# Nanobody swaps against a DNA/RNA non-specific endonuclease

The target is a DNA/RNA non-specific endonuclease from *Phenylobacterium* sp., an enzyme of a family that cuts nucleic acids with little regard for sequence; the chain shown may be one domain of it.

Target sequence: MSAGELLDGLGAGGAVRSGPVRRQPGLWRGQVAPPSTPREAVRTGPLNGAGQATGVSATLTSPMLGTGTRANWRYRPPGWRSGQAPYFDNRTHLLARQLGGDGKDPRNLVTAARQTNHPRMSQFELGVASRVRSGEVVEYSATPFYDGVGAPSALFLTASGSRGAPTARLIQNPVGQRR

The site considered here joins a helical stretch (P119, R120, Q123, F124) to neighbouring strands and loops. It offers greasy side chains (F145, F156, L170), positive charge (R120, R169) and some negative charge (E139, D147).

The binder is a nanobody, numbered sequentially along the chain. Its CDR loops usually make most of the contacts, with the framework holding them in place.

Starting binder: QVQLVESGGGPVEAGGSLRLSCAASGRTASRYDFAWFRQAPGKEREFLSVLLWGKGPPSIADSVKGRFTMSRDPAKITVYLQMNGLKPEDTAVYYCAAFRLRPGGGTQDPGEEFDWGQGTQVTVSS

Here is the predicted structure of the unmutated complex.
């Protein structure tokens, strides 16, 4: 039992009756279910022990565009101080609203500086949305980095499409700087 | 510019381990941060891990968390991807990518992208 130093994040390894996924009679005939379920298309990392978001990835397709929700304005992600001067904290989606990101899920939100949210992240996100709108399937990820228990110090965004070279951006998050 | 050379790929049996290396060359290489990606035939390039110099431990993608780890040689500009418990589904070309933080944290260059290595093939047999 415990010999399963269970590979965390891989689910129930040794105890799972890992019967073939094609136990359903009609599915073995080469029928391929598209990644259309929200759970399969969007994969949201858990909050860590400090309540910080740890990352979101998604297989983006055009039906997902515009399906996201606005950030819960009452939620204060770790490191939140004030949306007013001198901090200008923003509730920033890891997976953007325009890309289908859930703004009501704390695992999808971080505290970010204004310039981190716009234009730095938004320019990258708009480019991804454009690729997806044109019919490209894009594997997307957003990964926050932390120096401590507060807001992320940086955000790492990646996009790899079905047609074109992968793109990525590392964005510094200078929370606490006065404007 | 930075040049990246990946090595350490090859055939391996399921359950086995491999350690990939990415050597960065060029004097400015010391100012770069690094990430690992992989691309299986017919699939999109998948993010695996990223290590920001001086910013704590690497971030590892959920799909390989617990099996893969990333590290850096402090004496050289070389990063590693340690892959354990390999499965046939890990078969792919593995790429090292480098990027540079802008000094001062100012407005990022909209055109800034990764510098990529040429990749190293990992083939996991069942």
């Amino acid at each position: 039992m415990s010999a399963g130093e269970l590979l965390d994040g891989l689910g129930a390894g040794g105890a799972v009756r890992s019967g073939p996924v094609r136990r359903q009679p009609g599915l073995w005939r080469g029928q391929v279910a598209p990644p259309s379920t929200p759970r399969e298309a969007v994969r949201t990392g858990p909050l860590n022990g400090a309540g910080q978001a740890t990352g979101v990835s998604a297989t983006l397709t055009s039906p997902m565009l515009g399906t996201g929700t606005r950030a819960n304005w009452r939620y204060r992600p770790p490191g939140w101080r004030s949306g007013q001067a001198p901090y200008f904290d923003n509730r920033t989606h890891l997976l953007a609203r325009q890309l289908g990101g859930d703004g009501k899920d704390p695992r999808n939100l971080v505290t970010a500086a204004r310039q981190t949210n716009h234009p730095r992240m938004s320019q990258f996100e708009l480019g991804v949305a454009s690729r997806v709108r044109s019919g490209e399937v894009v594997e997307y990820s957003a990964t926050p980095f932390y120096d401590g228990v507060g807001a992320p110090s940086a955000l790492f965004l990646t996009a790899s499409g079905s047609r074109g070279a992968p793109t990525a951006r590392l964005i510094q998050n200078p929370v606490g700087q006065r404007r | 510019q930075v040049q990246l050379v990946e090595s350490g790929g090859g055939p391996v049996e399921a359950g086995g381990s491999l350690r990939l290396s990415c050597a960065a060359s060029g004097r400015t290489a010391s100012r770069y941060d690094f990430a690992w990606f992989r691309q299986a035939p017919g699939k999109e390039r998948e993010f695996l891990s990223v290590l920001l110099w001086g910013k704590g431990p690497p971030s590892i993608a959920d799909s390989v968390k617990g099996r893969f780890t990333m590290s850096r040689d402090p004496a050289k500009i070389t990063v590693y991807l340690q892959m354990n418990g390999l499965k046939p589904e890990d078969t792919a070309v593995y790429y090292c990518a480098a990027f540079r933080l802008r000094p001062g944290g100012g407005t990022q260059d909209p055109g800034e992208e990764f510098d990529w290595g040429q990749g190293t093939q990992v083939t996991v047999s069942s």

All structures and changes in binding here are computed, not measured. The model of the starting binder does not settle convincingly on the target, so its contacts cannot be read. Each trial is compared with the parent sequence, the running best.

## 1. Trial 1: V50Q + F99L

V50 lies in CDR2 and F99 in CDR3. V50Q replaces a greasy side chain with a polar one; F99L replaces an aromatic ring with a smaller aliphatic group. What the old residues touch is unknown. The pair ranks lower, and the parent sequence stays. The new model is equally unsettled, so no contact explains the result.

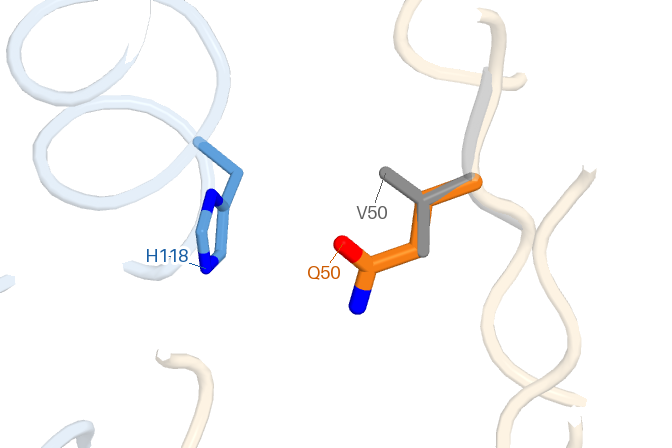
Close-up of V50Q, the old binder laid onto the new pose, with the old side chain gray, the new one orange and target residue H118 blue. The close-ups each come from a single predicted structure, whose polar contacts are dashed; only those that persist from model to model count as bonds in the text.

## 2. Trial 2: V50T + L101Y + P110W

V50T makes CDR2 more polar at this position, while L101Y and P110W bring two aromatic rings into CDR3. The parent's contacts remain unreadable. The combination is a poorer predicted binder and is not kept. With no reliable pose on either side, the three swaps cannot be told apart.

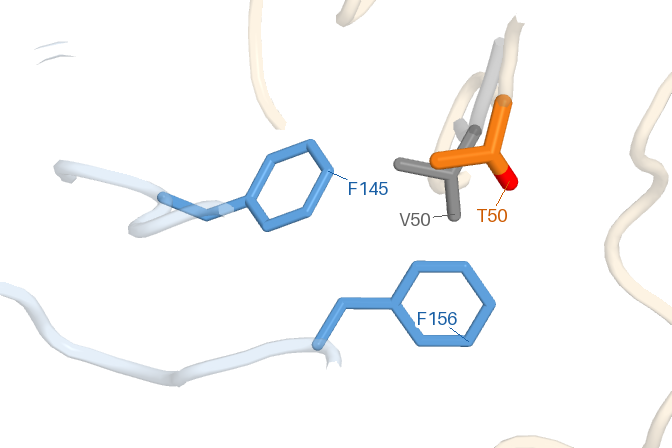
Close-up of V50T, with target residues F145 and F156.

## 3. Trial 3: F99A + D109Q + P110Y

All three swaps fall in CDR3. F99A strips away an aromatic ring, D109Q removes a negative charge but keeps a polar group, and P110Y exchanges a rigid residue for a large aromatic one. No old contacts can be assigned. The trial is predicted to weaken binding, so the parent sequence stands. The contacts offer no explanation here either.

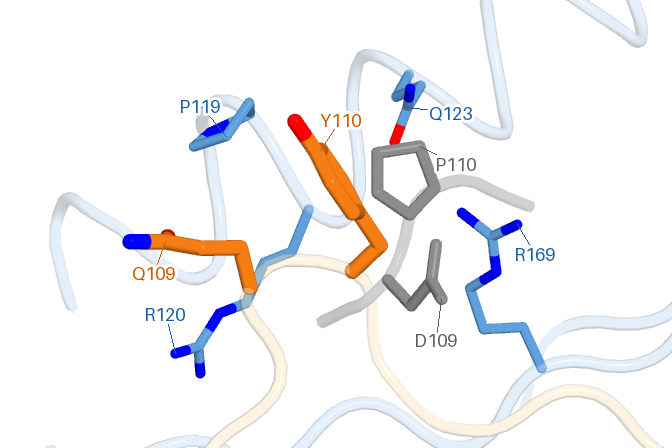
Close-up of P110Y and D109Q, the old binder laid onto the new pose, with target residues P119, R120, Q123 and R169.

## 4. Trial 4: V50W + L52I + G105Q

In CDR2, V50W adds much bulk and L52I only reshapes an aliphatic side chain. In CDR3, G105Q gives a bare glycine a polar side chain. The old contacts are still undefined. This version ranks below the parent sequence and is dropped. Its own pose is uncertain too, so the cause stays open.

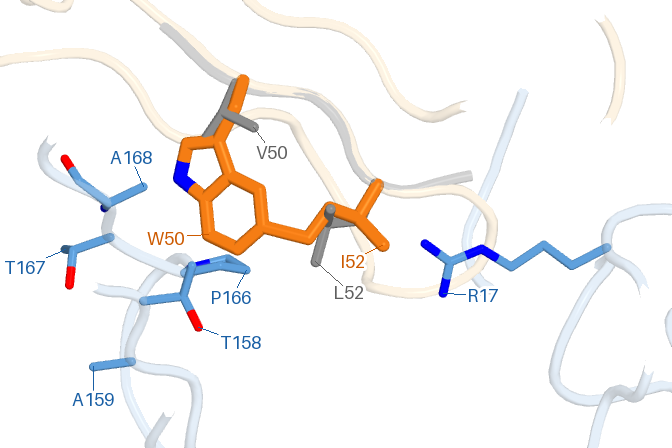
Close-up of V50W and L52I, the old binder laid onto the new pose, with target residues R17, T158, A159, P166, T167 and A168.

## 5. Trial 5: L52Y + G105R + Q108L

L52Y puts a ring with a hydroxyl group into CDR2. In CDR3, G105R adds positive charge and Q108L trades a polar side chain for a greasy one. Nothing dependable is known of the earlier contacts. The outcome is a predicted loss, and the parent sequence continues. A positive charge may suit a site containing R120 and R169 poorly, but no settled contact confirms this.

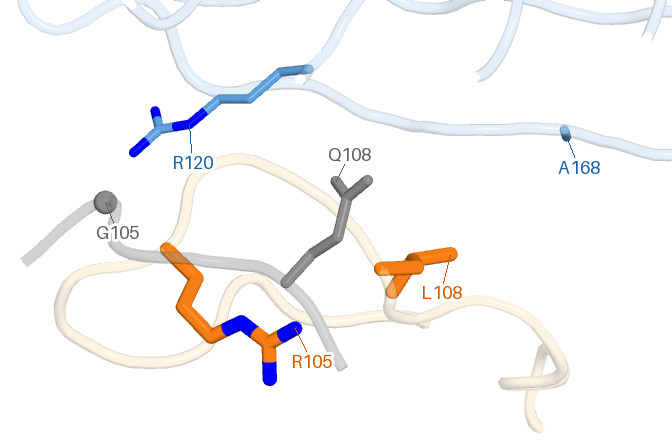
Close-up of Q108L and G105R, the old binder laid onto the new pose, with target residues R120 and A168.

## 6. Trial 6: L52F + L101K + P110W

L52F enlarges a greasy CDR2 side chain. In CDR3, L101K replaces a greasy residue with a charged one, and P110W again tests a large ring. The parent's contacts cannot be read. The set is predicted to be damaging and is left behind. No trustworthy contacts appear, so the loss cannot be assigned to one swap.

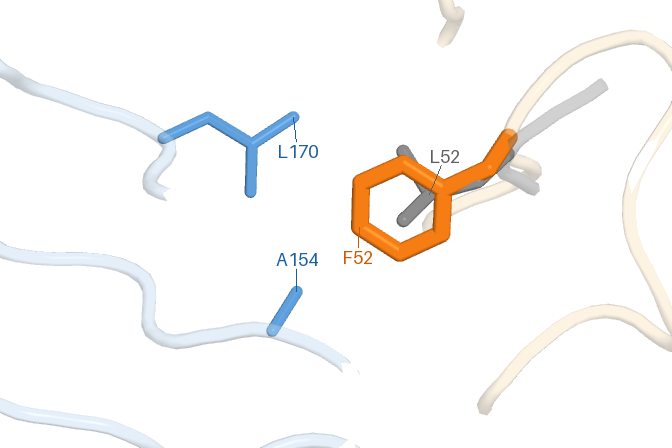
Close-up of L52F, the old binder laid onto the new pose, with target residues A154 and L170.

## 7. Trial 7: K55R + P110V

K55R, in CDR2, keeps the positive charge but changes the group that carries it. P110V, in CDR3, replaces proline with a small, greasy residue. Neither old residue has a readable contact. The pair ranks higher and becomes the parent sequence. R55 now hydrogen-bonds to S153 and Q172, while V110 makes only slight contact with A168 and R169. Arginine's several hydrogen-bonding groups plausibly help, though the two swaps are not separated.

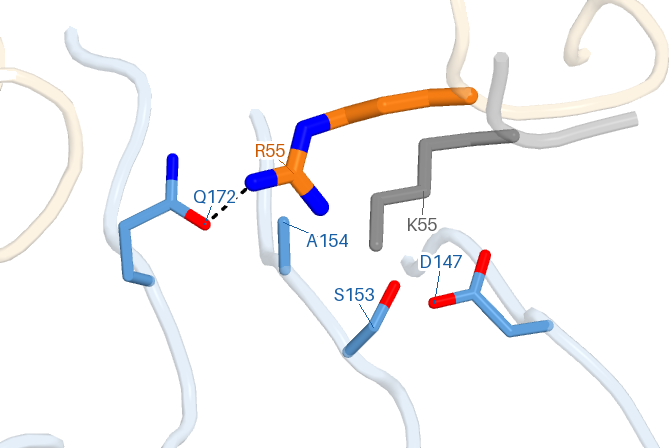
Close-up of K55R, with target residues D147, S153, A154 and Q172.

## 8. Trial 8: P57L + P103S + G111D

P57, in CDR2, lightly meets F145. In CDR3, P103 has no lasting contact, and G111 shares a backbone-to-backbone hydrogen bond with A168. The three swaps together are a better predicted binder and are carried forward. L57 still meets F145 only lightly and S103 remains without a partner, but D111 lies against F124 and forms a salt bridge with R169. E112 takes over the backbone bond to A168. The new pairing of opposite charges is a likely contributor.

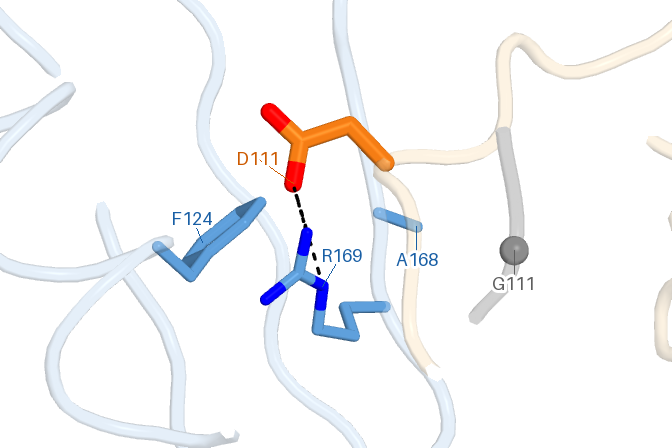
Close-up of G111D, the old binder laid onto the new pose, with target residues F124, A168 and R169.

## 9. Trial 9: L52M + V110P + F114M

L52 nestles against F145 and L170 from CDR2. In CDR3, V110 lightly meets A168 and R169, and F114 rests on F156 and A168. V110P restores the starting proline, while the other two swaps bring in flexible methionines. The result is a large predicted loss, and the parent sequence is retained. The model no longer settles on a clear pose. Losing the aromatic ring of F114 may matter, but the trial does not isolate it.

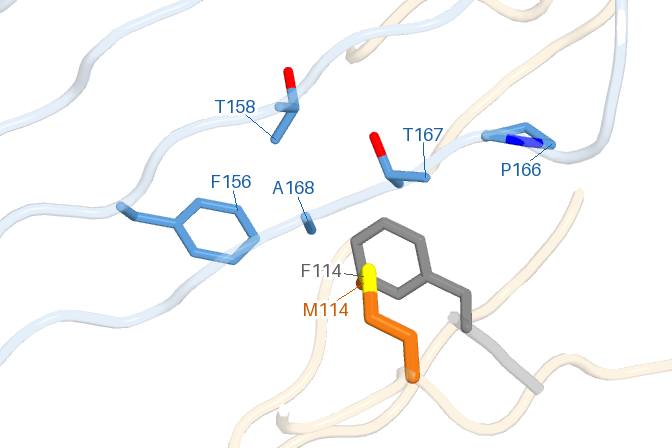
Close-up of F114M, with target residues F156, T158, P166, T167 and A168.

## 10. Trial 10: G104S + G105D + D111T

G104 and G105 have no lasting target contact, whereas D111 touches F124 and pairs with R169. All three are CDR3 positions. The combination ranks level with the parent sequence: it is tolerated, but not adopted. T111 gives up the salt bridge for light contact with A168, R169 and L170, and D109 loses its packing against R120 and R169. Meanwhile V110 gains contact with R169, and D62 hydrogen-bonds to the backbone of G45. These gains may offset the lost charge pairing.

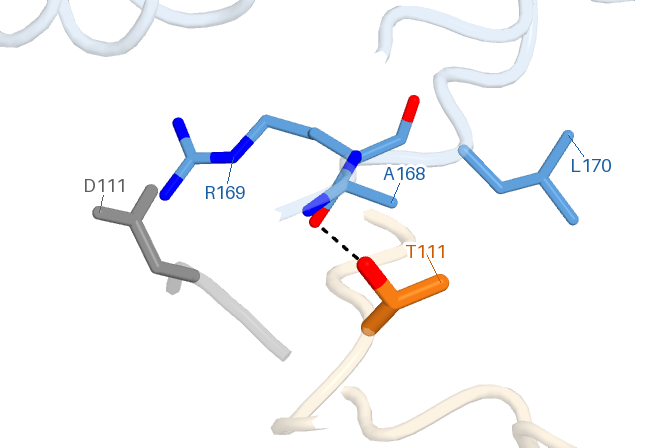
Close-up of D111T, the old binder laid onto the new pose, with target residues A168, R169 and L170.

## 11. Trial 11: D109N + D111H

D109 lies against R120 and R169, forms a salt bridge with R120, and hydrogen-bonds to R169 through its own backbone. D111 touches F124 and pairs with R169. Swapping both is predicted to weaken binding, so neither is kept. The binder shifts: N109 lightly meets R169, L170 and Q172, and H111 lightly meets A168 and R169. R55 gains a salt bridge with D147, and F47 gains T158. Losing negative charge near the arginines may outweigh this.

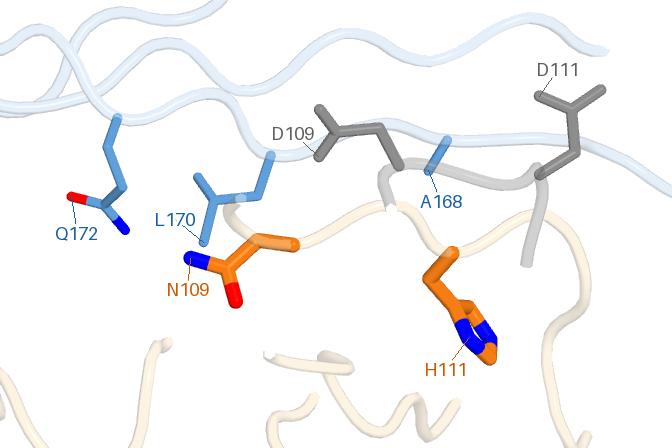
Close-up of D109N and D111H, the old binder laid onto the new pose, with target residues A168, L170 and Q172.

## 12. Trial 12: R55Y + D109N + D111S

R55 hydrogen-bonds to S153 and Q172; D109 and D111 hold the same arginine contacts as before. This version ranks lower, and the parent sequence remains. Y55 finds F145 instead, while N109 and S111 make only light contacts around A168 to Q172. The binder moves, with F47 leaving S141 for T158. Contact between two rings apparently does not make up for the lost polar and charged partners.

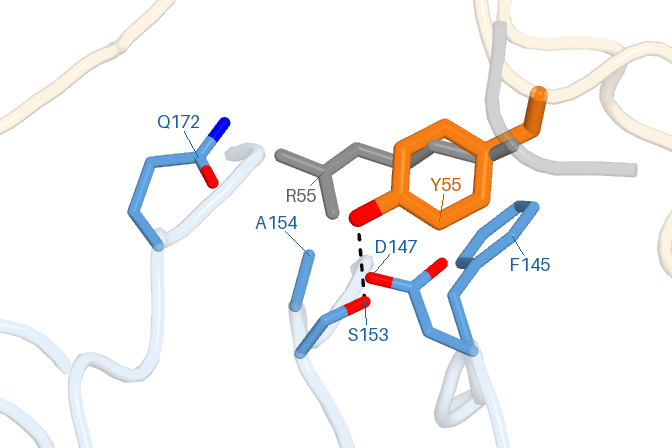
Close-up of R55Y, with target residues F145, D147, S153, A154 and Q172.

## 13. Trial 13: D109S + D111N

The same two aspartates, D109 facing R120 and R169 and D111 facing F124 and R169, become a small serine and an uncharged asparagine. The pair is a far poorer predicted binder and is rejected. The model loses its settled pose, so no new contacts can be listed. Removing both acids from an arginine-rich patch is a plausible cause.

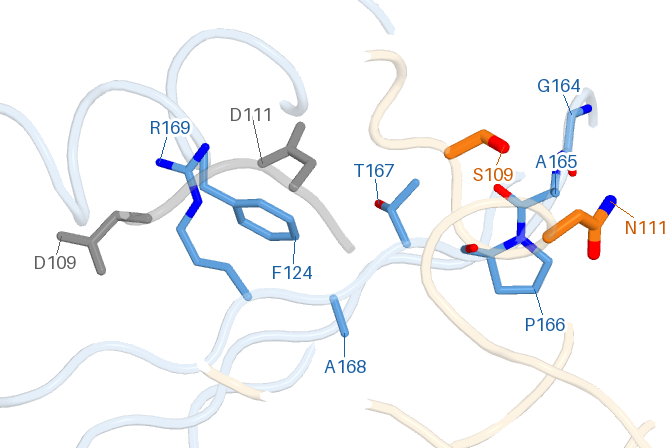
Close-up of D109S and D111N, the variant laid onto the earlier design's pose, with target residues F124, G164, A165, P166, T167, A168 and R169.

## 14. Trial 14: D109S + D111G + E112G

Alongside the two aspartates and their arginine contacts, E112 now changes too; its backbone is hydrogen-bonded to that of A168. The trial ranks far below the parent sequence, which is kept. Again no clear pose survives. Three acidic side chains disappear at once, which probably suits the positive patch badly, and the two glycines may also loosen the loop.

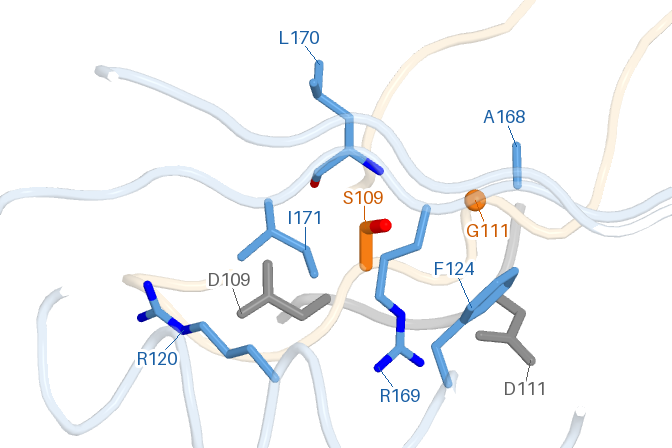
Close-up of D109S and D111G, the variant laid onto the earlier design's pose, with target residues R120, F124, A168, R169, L170 and I171.

## 15. Trial 15: D33N + P58S + D109T

D33, in CDR1, and P58, in CDR2, have no lasting contact. D109 has its salt bridge with R120, packing against R120 and R169, and a backbone hydrogen bond to R169. Together the swaps bring a large predicted gain and form the new parent sequence. T109 keeps the backbone bond and rests on R120 and Q123; N33 and S58 lightly meet L170 and F145. The binder shifts: R55 exchanges its bond to Q172 for a salt bridge with D147, R45 reaches P166, and F47 reaches T158, though L101 leaves L170. The new charge pair may help offset the lost one.

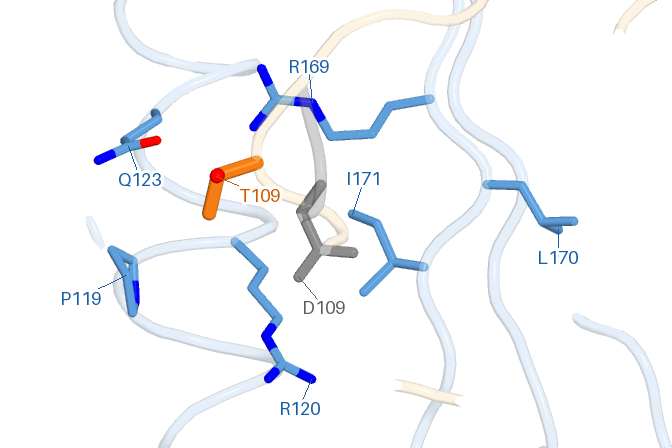
Close-up of D109T, with target residues P119, R120, Q123, R169, L170 and I171.

## 16. Trial 16: Q108M + T109S + E113Y

Q108 lies against R120, I171 and Q172, and its side chain hydrogen-bonds to the backbone of Q172. T109 touches R120 and Q123, and E113 has no lasting partner. The combination is predicted to be severely damaging and is not carried on. None of the three new residues holds a steady contact, and D111 loses both F124 and R169. Methionine's side chain cannot replace glutamine's hydrogen bond, a likely part of the loss.

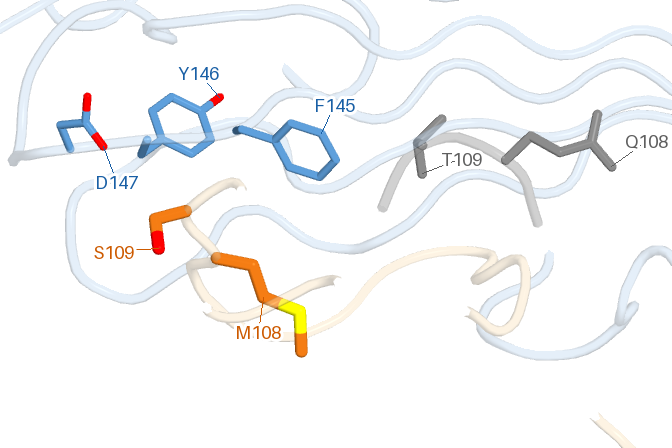
Close-up of Q108M and T109S, the old binder laid onto the new pose, with target residues F145, Y146 and D147.

## 17. Trial 17: V50I + D111E

V50 rests on F145 and F156, and D111 on F124 with its salt bridge to R169. Both swaps are conservative: one adds a little aliphatic bulk, the other lengthens an acid. Even so, the pair ranks far lower, and the parent sequence stays. I50 keeps its two phenylalanines, but E111 has no lasting contact. L101 gains L170 and T107 gains R120, while R45, F99 and G106 lose theirs. The longer acid may fit poorly, since charge alone does not preserve the pairing.

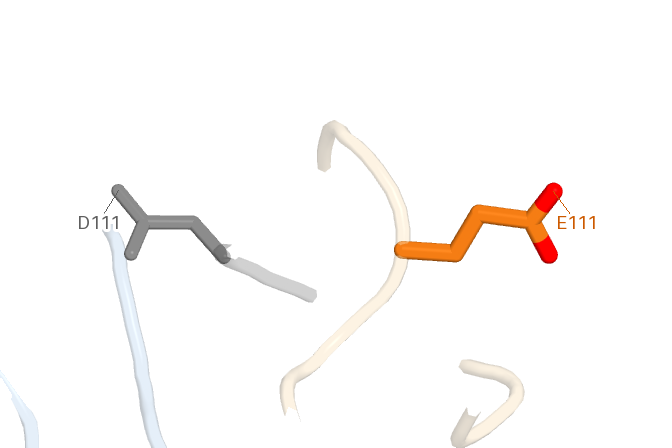
Close-up of D111E, the old binder laid onto the new pose; no target residue is close enough to be drawn.

## The best design

The overall best is the sequence from trial 15, which combines K55R, P110V, P57L, P103S, G111D, D33N, P58S and D109T. It ranks far above the starting binder, with a confidently modelled interface.

Final binder: QVQLVESGGGPVEAGGSLRLSCAASGRTASRYNFAWFRQAPGKEREFLSVLLWGRGLSSIADSVKGRFTMSRDPAKITVYLQMNGLKPEDTAVYYCAAFRLRSGGGTQTVDEEFDWGQGTQVTVSS

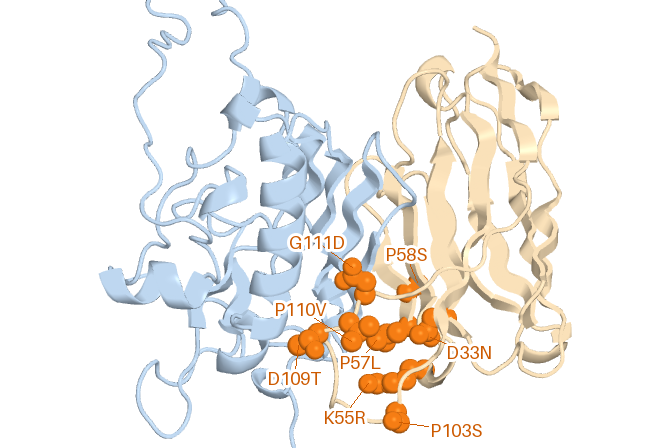
The whole final complex, target pale blue and binder pale orange, with the side chains that differ from the start as orange spheres.

## What this target wants from a binder

The predictions favor a greasy CDR2 face: V50, L52 and L57 against F145, with V50 also meeting F156 and L52 meeting L170. No replacement tried at 50 or 52 ranks higher, though each came with other swaps. Framework F47 and CDR3 residues F99 and F114 extend this greasy surface, and shrinking either CDR3 ring accompanies a loss.

Around R120 and R169, CDR3 needs polar and acidic groups. Aspartate at 111 is the best-supported choice; threonine is tolerated in one combination, while glutamate, asparagine, serine, histidine and glycine all appear in losing ones. Position 109 does not need its charge: threonine appears in the best design, serine only in poorer ones. Q108 is worth keeping for its bond to Q172.

Arginine at 55 suits D147. At 110, valine accompanies a gain, whereas large aromatics appear only in losses. The predictions advise against removing the acids together, or adding positive charge beside the target's arginines. Because swaps were made in groups, these remain tendencies, not proven single effects.